The target was the UPF0102 protein CO048_01930 from Candidatus Roizmanbacteria.

Target sequence: MTNQAIGRGGETIAKNYLINQGFTVLHKNYRTKGGEIDIIAKKEKTIYFIEVKTRYDDTKGKPYEAVDKRKVIHLQRAANFFLLKNPAKDYKLKIGVISILLEKKEIRFYEDLSWSS

Starting nanobody, numbered sequentially along the chain: QVQLVESGGGSVQAGGSLRLSCAASGVTSSINAMGWFRQAPGKQREFVAAIFLSDGDTYYADSVKGRFTITRDNAKNTMYLQMDSLKPEDTAVYYCNALDWDPDGRVKHYWGQGTQVTVSS

All structures were computed, and every effect on binding was estimated from those models rather than measured.

The first candidate, R106→D + V107→I in CDR3, was predicted to bind far worse than the starting design, which remained the template. Binder R106 had only grazed target Y91, while V107 lay against target L83, A88 and L93 and formed backbone hydrogen bonds with D90 and Y91. The candidate could not be placed reliably, so its contacts offered no explanation.

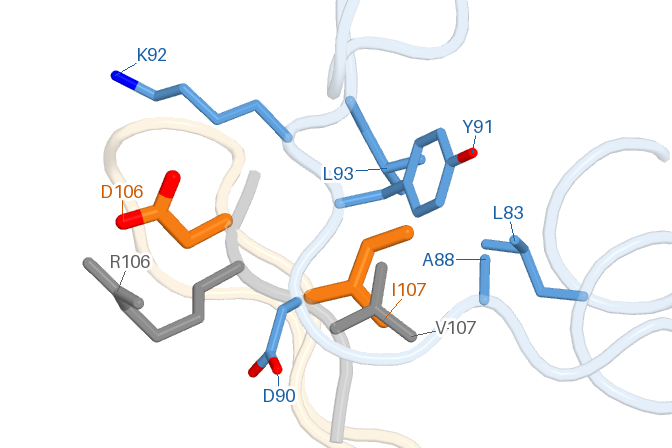
R106→D + V107→I near target L83, A88 and D90 to L93, with old side chains in gray, new ones in orange and target residues in blue. In every panel, a dashed line is a polar contact in that particular model; the description keeps to bonds found in a majority of the models.

With A33→Q + Y59→F, predicted affinity fell sharply and no dependable complex emerged. In the template, A33 of CDR1 touched target L84, and Y59 of CDR2 rested on target K33 and F81 and hydrogen-bonded to R77. Crowding by glutamine or loss of the tyrosine hydroxyl could have been responsible.

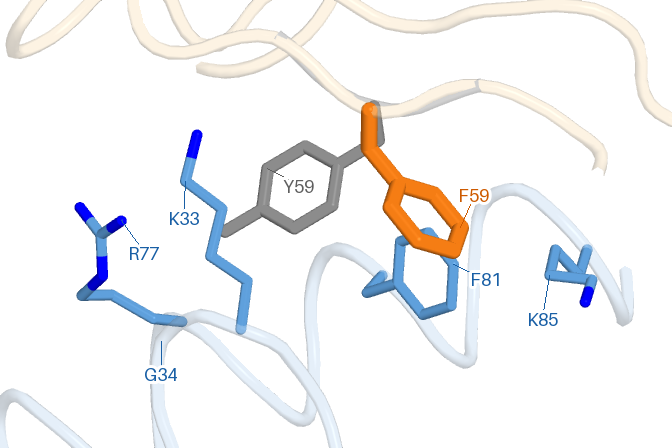
Y59→F, laid onto the template's pose, beside target K33, R77 and F81.

H109→R in CDR3 ranked lower and was discarded. Histidine had contacted target P87 and K89 and bonded to the A88 backbone. The longer arginine bonded instead to the backbone of target L83, N86 and P87, and the nanobody shifted. Although new contacts formed, binder W101 lost target L93 and V107 lost its backbone bond to target D90, which probably outweighed the gains.

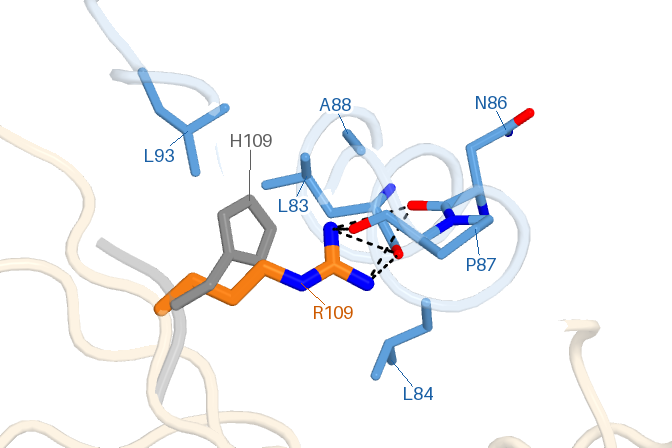
H109→R near target L83, N86, P87 and A88, with the old binder laid onto the new pose.

Y59→K + P103→A was predicted to impair binding severely, leaving the pose uncertain. Lysine replaced an aromatic ring with a positive charge near target K33 and R77, a plausible source of repulsion. Binder P103 had hardly reached target W115, but its rigidity may have helped shape CDR3.

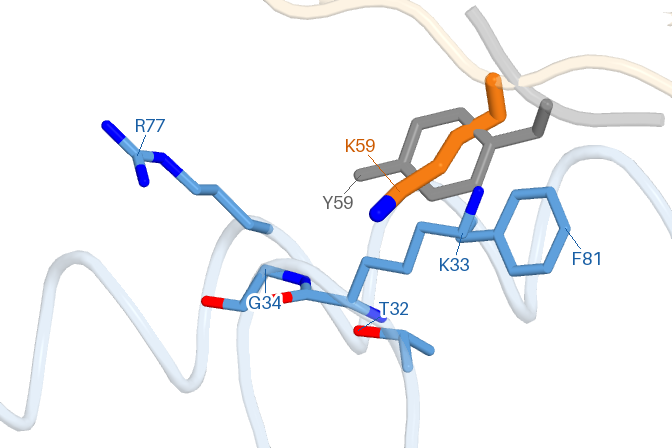
Y59→K beside target K33, R77 and F81.

The CDR3 pair L99→R + G105→W ranked far lower, without a credible pose. Binder L99 had sat against target N80, L83 and L84, a largely nonpolar helical patch ill suited to a charge. G105 had skirted target Y91 and K92, where tryptophan may not have fitted.

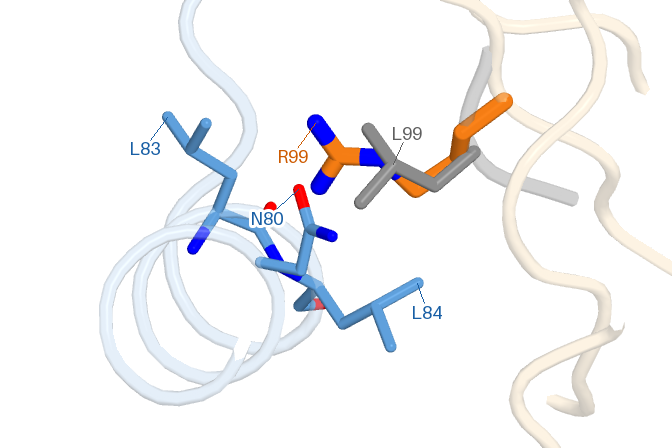
L99→R against target N80, L83 and L84.

F52→L + R106→D was predicted to bind better and became the template. In CDR2, leucine kept the phenylalanine's contacts with target R77, N80 and F81. Binder D106 formed a salt bridge with target K92, though it also approached the like-charged D90, and binder N32, D55 and D57 gained contacts. The bridge was a plausible benefit, but neither mutation could be credited alone.

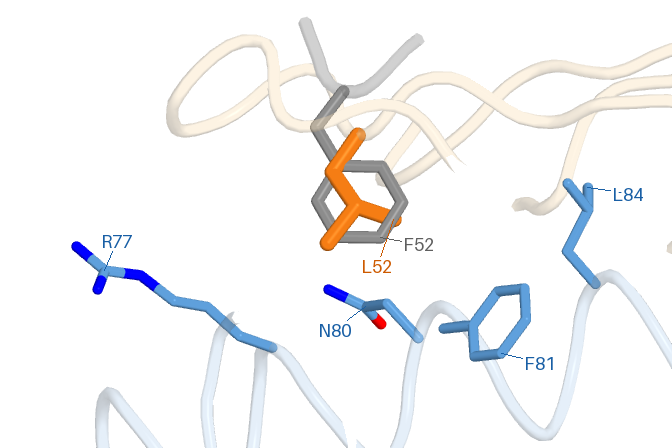
F52→L beside target R77, N80, F81 and L84.

Predicted affinity dropped steeply with G35→L + N97→Y, and the binding mode was unresolved. Binder G35 in CDR1 and N97 in CDR3 had both been at the fringe of target L84. Two larger side chains may have overfilled that space.

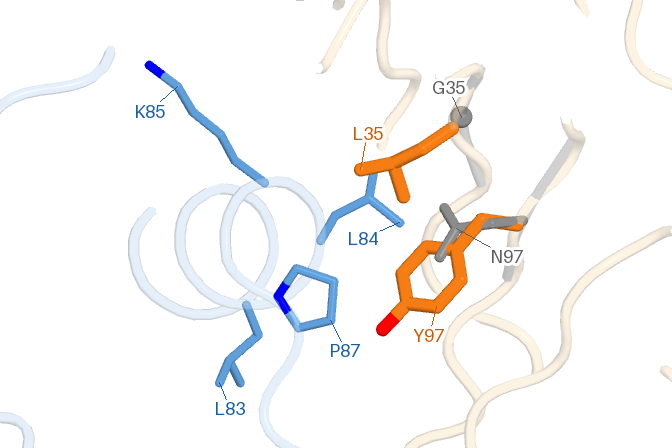
G35→L + N97→Y, laid onto the template's pose, near target L83, L84, K85 and P87.

N32→V + G35→A in CDR1 was also predicted to bind much worse, with no trustworthy placement. Valine removed a polar side chain that had met target N80, and alanine added a methyl group near target L84. Their effects could not be separated.

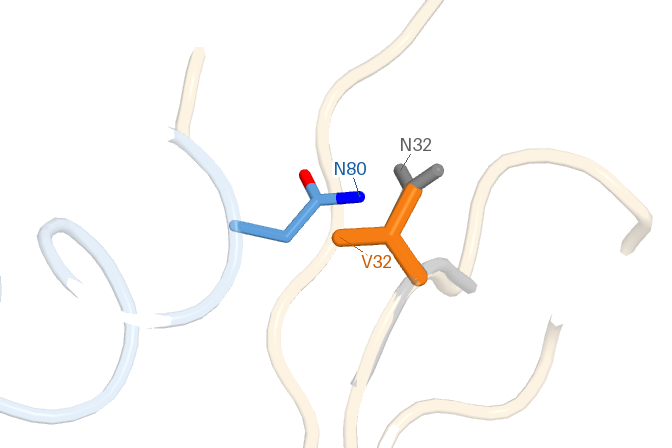
N32→V, laid onto the template's pose, beside target N80.

A33→G + L99→T ranked below the template. Glycine nearly lost the alanine's contact with target L84, and threonine kept target L83 but no longer reached N80. Binder L52 and W101 gained contacts, while F47 lost target F81 and both L52 and D55 lost contact with target R77. The smaller side chains seemed to cover the helix less well.

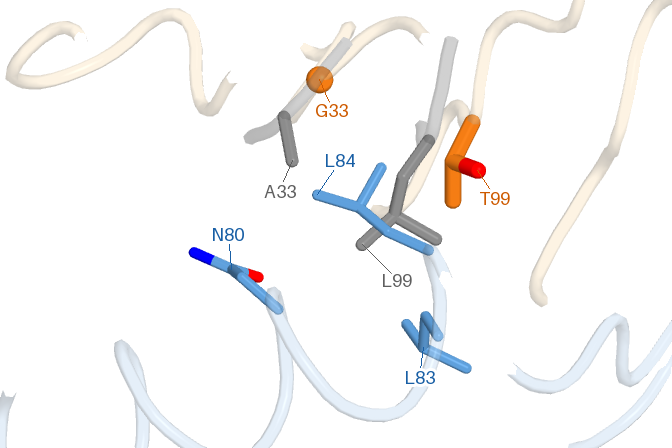
A33→G + L99→T beside target N80, L83 and L84.

G35→T alone was predicted to impair binding greatly and gave no reliable complex. Since glycine had made only marginal contact with target L84, its value probably lay in its small size or backbone freedom. That reading also fitted the leucine and alanine candidates.

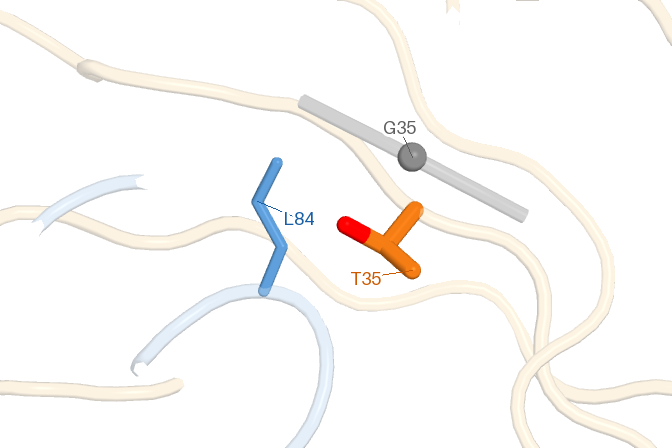
G35→T near target L84.

For T58→N + L99→N, predicted affinity fell a long way and the pose became indeterminate. Binder T58 in CDR2 had bonded to target K33 through its backbone, which asparagine could in principle also do. At binder position 99, a polar amide was a poor chemical match for target L83.

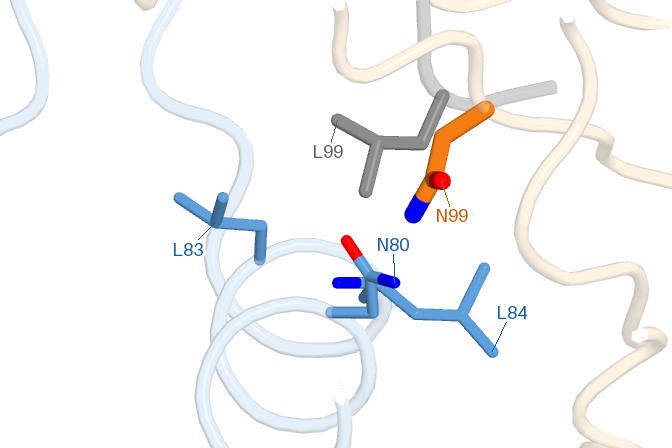
L99→N near target N80, L83 and L84.

D57→P + L99→F was predicted to bind worse. Proline in CDR2 gave up the aspartate's charge and its contact with target K33, only brushing R77. Phenylalanine retained target N80 and L83 and added L84, yet binder V107 lost its backbone bond to target D90. Wider coverage of the helix apparently did not offset the pair's costs.

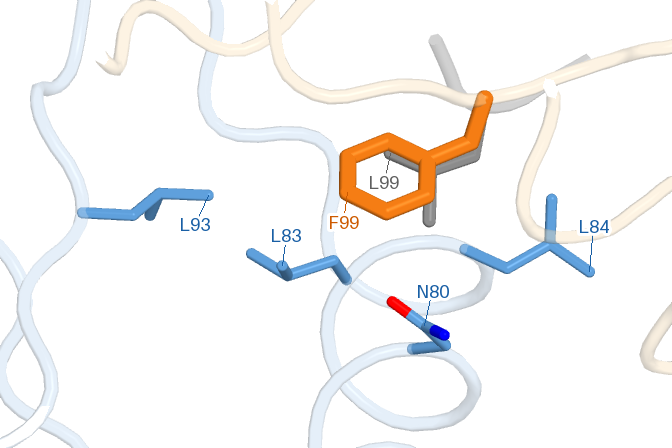
L99→F against target N80, L83, L84 and L93.

L52→V + D106→N ranked lower. Valine kept only target N80 of the leucine's three partners, and neutral asparagine lost the salt bridge to target K92. Despite gains elsewhere, binder V107 lost its hold on target D90 and L93, and H109 its bond to A88. This loosening of CDR3 suggested that the charge at 106 mattered, though the pair did not isolate it.

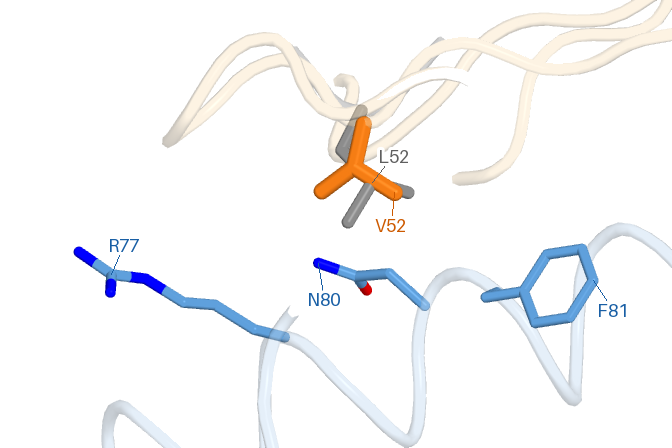
L52→V beside target R77, N80 and F81.

Y59→S + L99→F was predicted to impair binding heavily, and no convincing pose was found. Serine was too short to replace a ring spanning target T32, K33 and F81. Because binder F99 had previously allowed a defined complex, suspicion fell more on the serine.

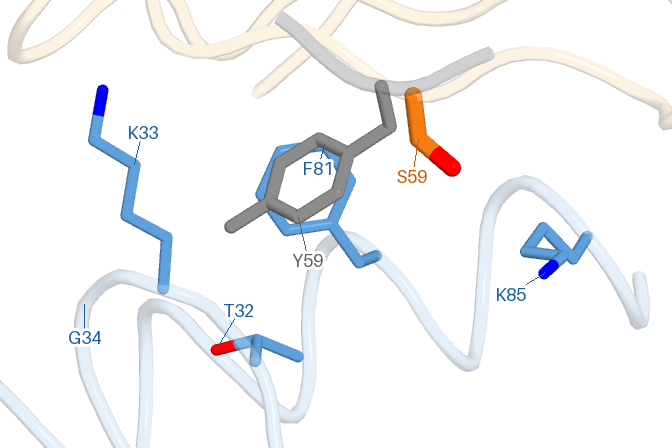
Y59→S near target T32, K33 and F81.

T58→Q + L99→F ranked far lower and likewise lacked a settled pose. The template's T58 backbone bond to target K33 and L99 contacts with target N80 and L83 did not explain so large an effect. The threonine may have supported the shape of CDR2.

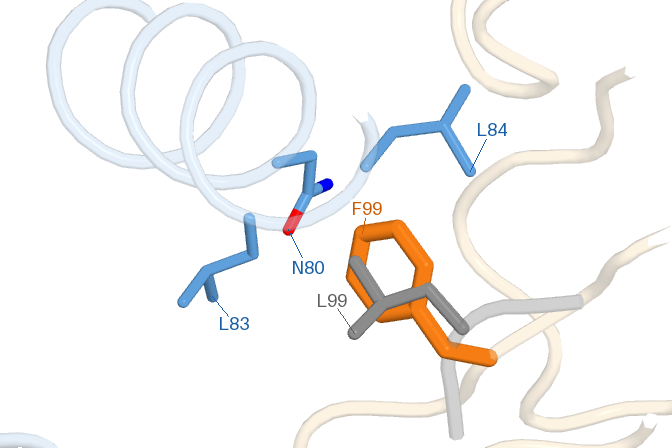
L99→F near target N80, L83 and L84.

Predicted affinity rose with M34→T + V107→I, which became the template. Position 34 in CDR1 stayed at the margin of target L84. Binder I107 kept the valine's contact with target L93 and backbone bond to Y91, lost the bond to D90, and added packing against L83, Y91 and K92. Its extra carbon plausibly filled the space between helix and strand. Yet D106 and I107 together had ranked far lower in the first candidate, so their effect seemed to depend on binder positions 34 and 52.

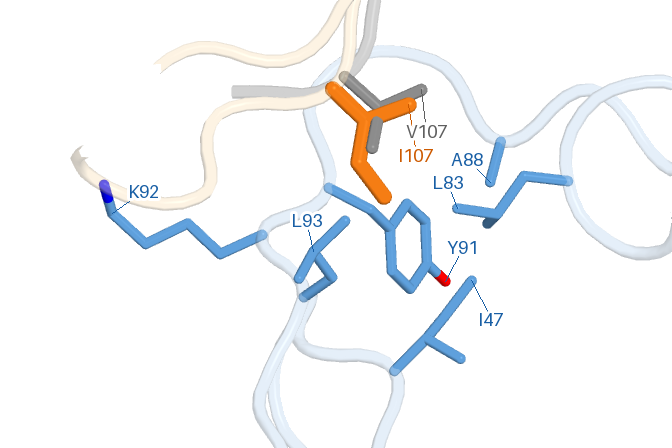
V107→I among target L83, Y91, K92 and L93.

Y59→F + W101→R was predicted to bind far worse, with the complex poorly defined. Binder W101 in CDR3 had hydrogen-bonded to target N80 while lying against L93 and W115, nonpolar surfaces that arginine would suit less well. Loss of the Y59 hydroxyl may also have contributed.

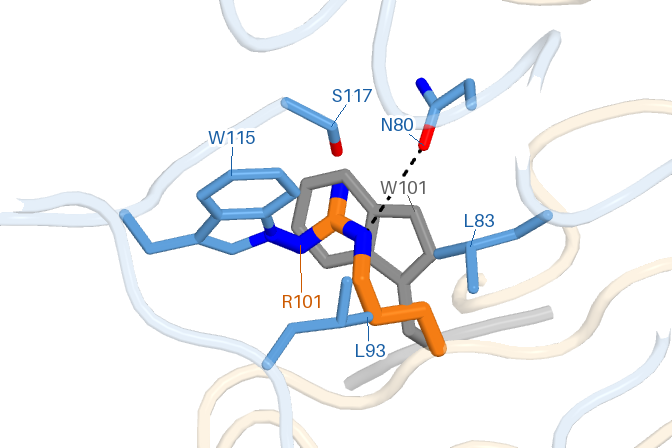
W101→R near target N80, L93 and W115.

L52→V alone was predicted to improve binding and was kept. Leucine had contacted target R77, N80 and F81, whereas valine touched only F81, so the contacts did not explain the gain. The same mutation had ranked lower alongside D106→N, pointing to that partner or the earlier template as the cause.

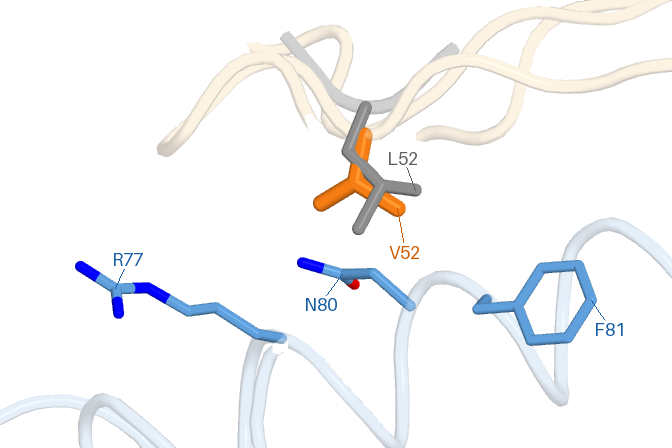
L52→V near target R77, N80 and F81.

This candidate was the best overall, carrying M34→T + F52→V + R106→D + V107→I relative to the start. It was predicted to bind far better than the starting nanobody, with moderate confidence in the modelled interface.

Final sequence: QVQLVESGGGSVQAGGSLRLSCAASGVTSSINATGWFRQAPGKQREFVAAIVLSDGDTYYADSVKGRFTITRDNAKNTMYLQMDSLKPEDTAVYYCNALDWDPDGDIKHYWGQGTQVTVSS

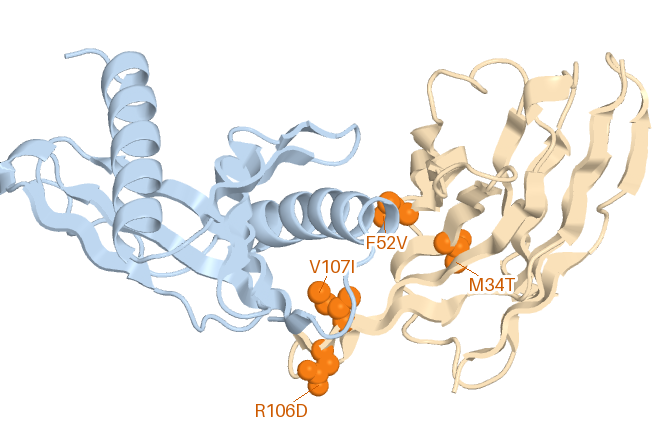
The final complex, with the target in pale blue, the binder in pale orange and side chains that differ from the start as orange spheres.

Overall, the predictions favored nonpolar coverage of the target helix around F81, L83 and L84, supplied by binder A33, F47, A50, a compact V52 and L99. Along the target's Y91 to L93 strand, they favored CDR3 backbone hydrogen bonds, a branched hydrophobic residue at 107 and an acid at 106 facing K92. Binder W101 linked target N80 to L93 and W115, while H109 held the target's P87 and A88 loop. In CDR2, the preferred arrangement kept D55 against target R77, the T58 backbone bonded to target K33, and Y59 across target T32, K33 and F81.

The predictions argued most directly against threonine in place of binder G35 and arginine in place of H109. They also disfavored every candidate that replaced A33, T58, Y59, L99 or W101, although those mutations always came in pairs and their individual costs remained uncertain.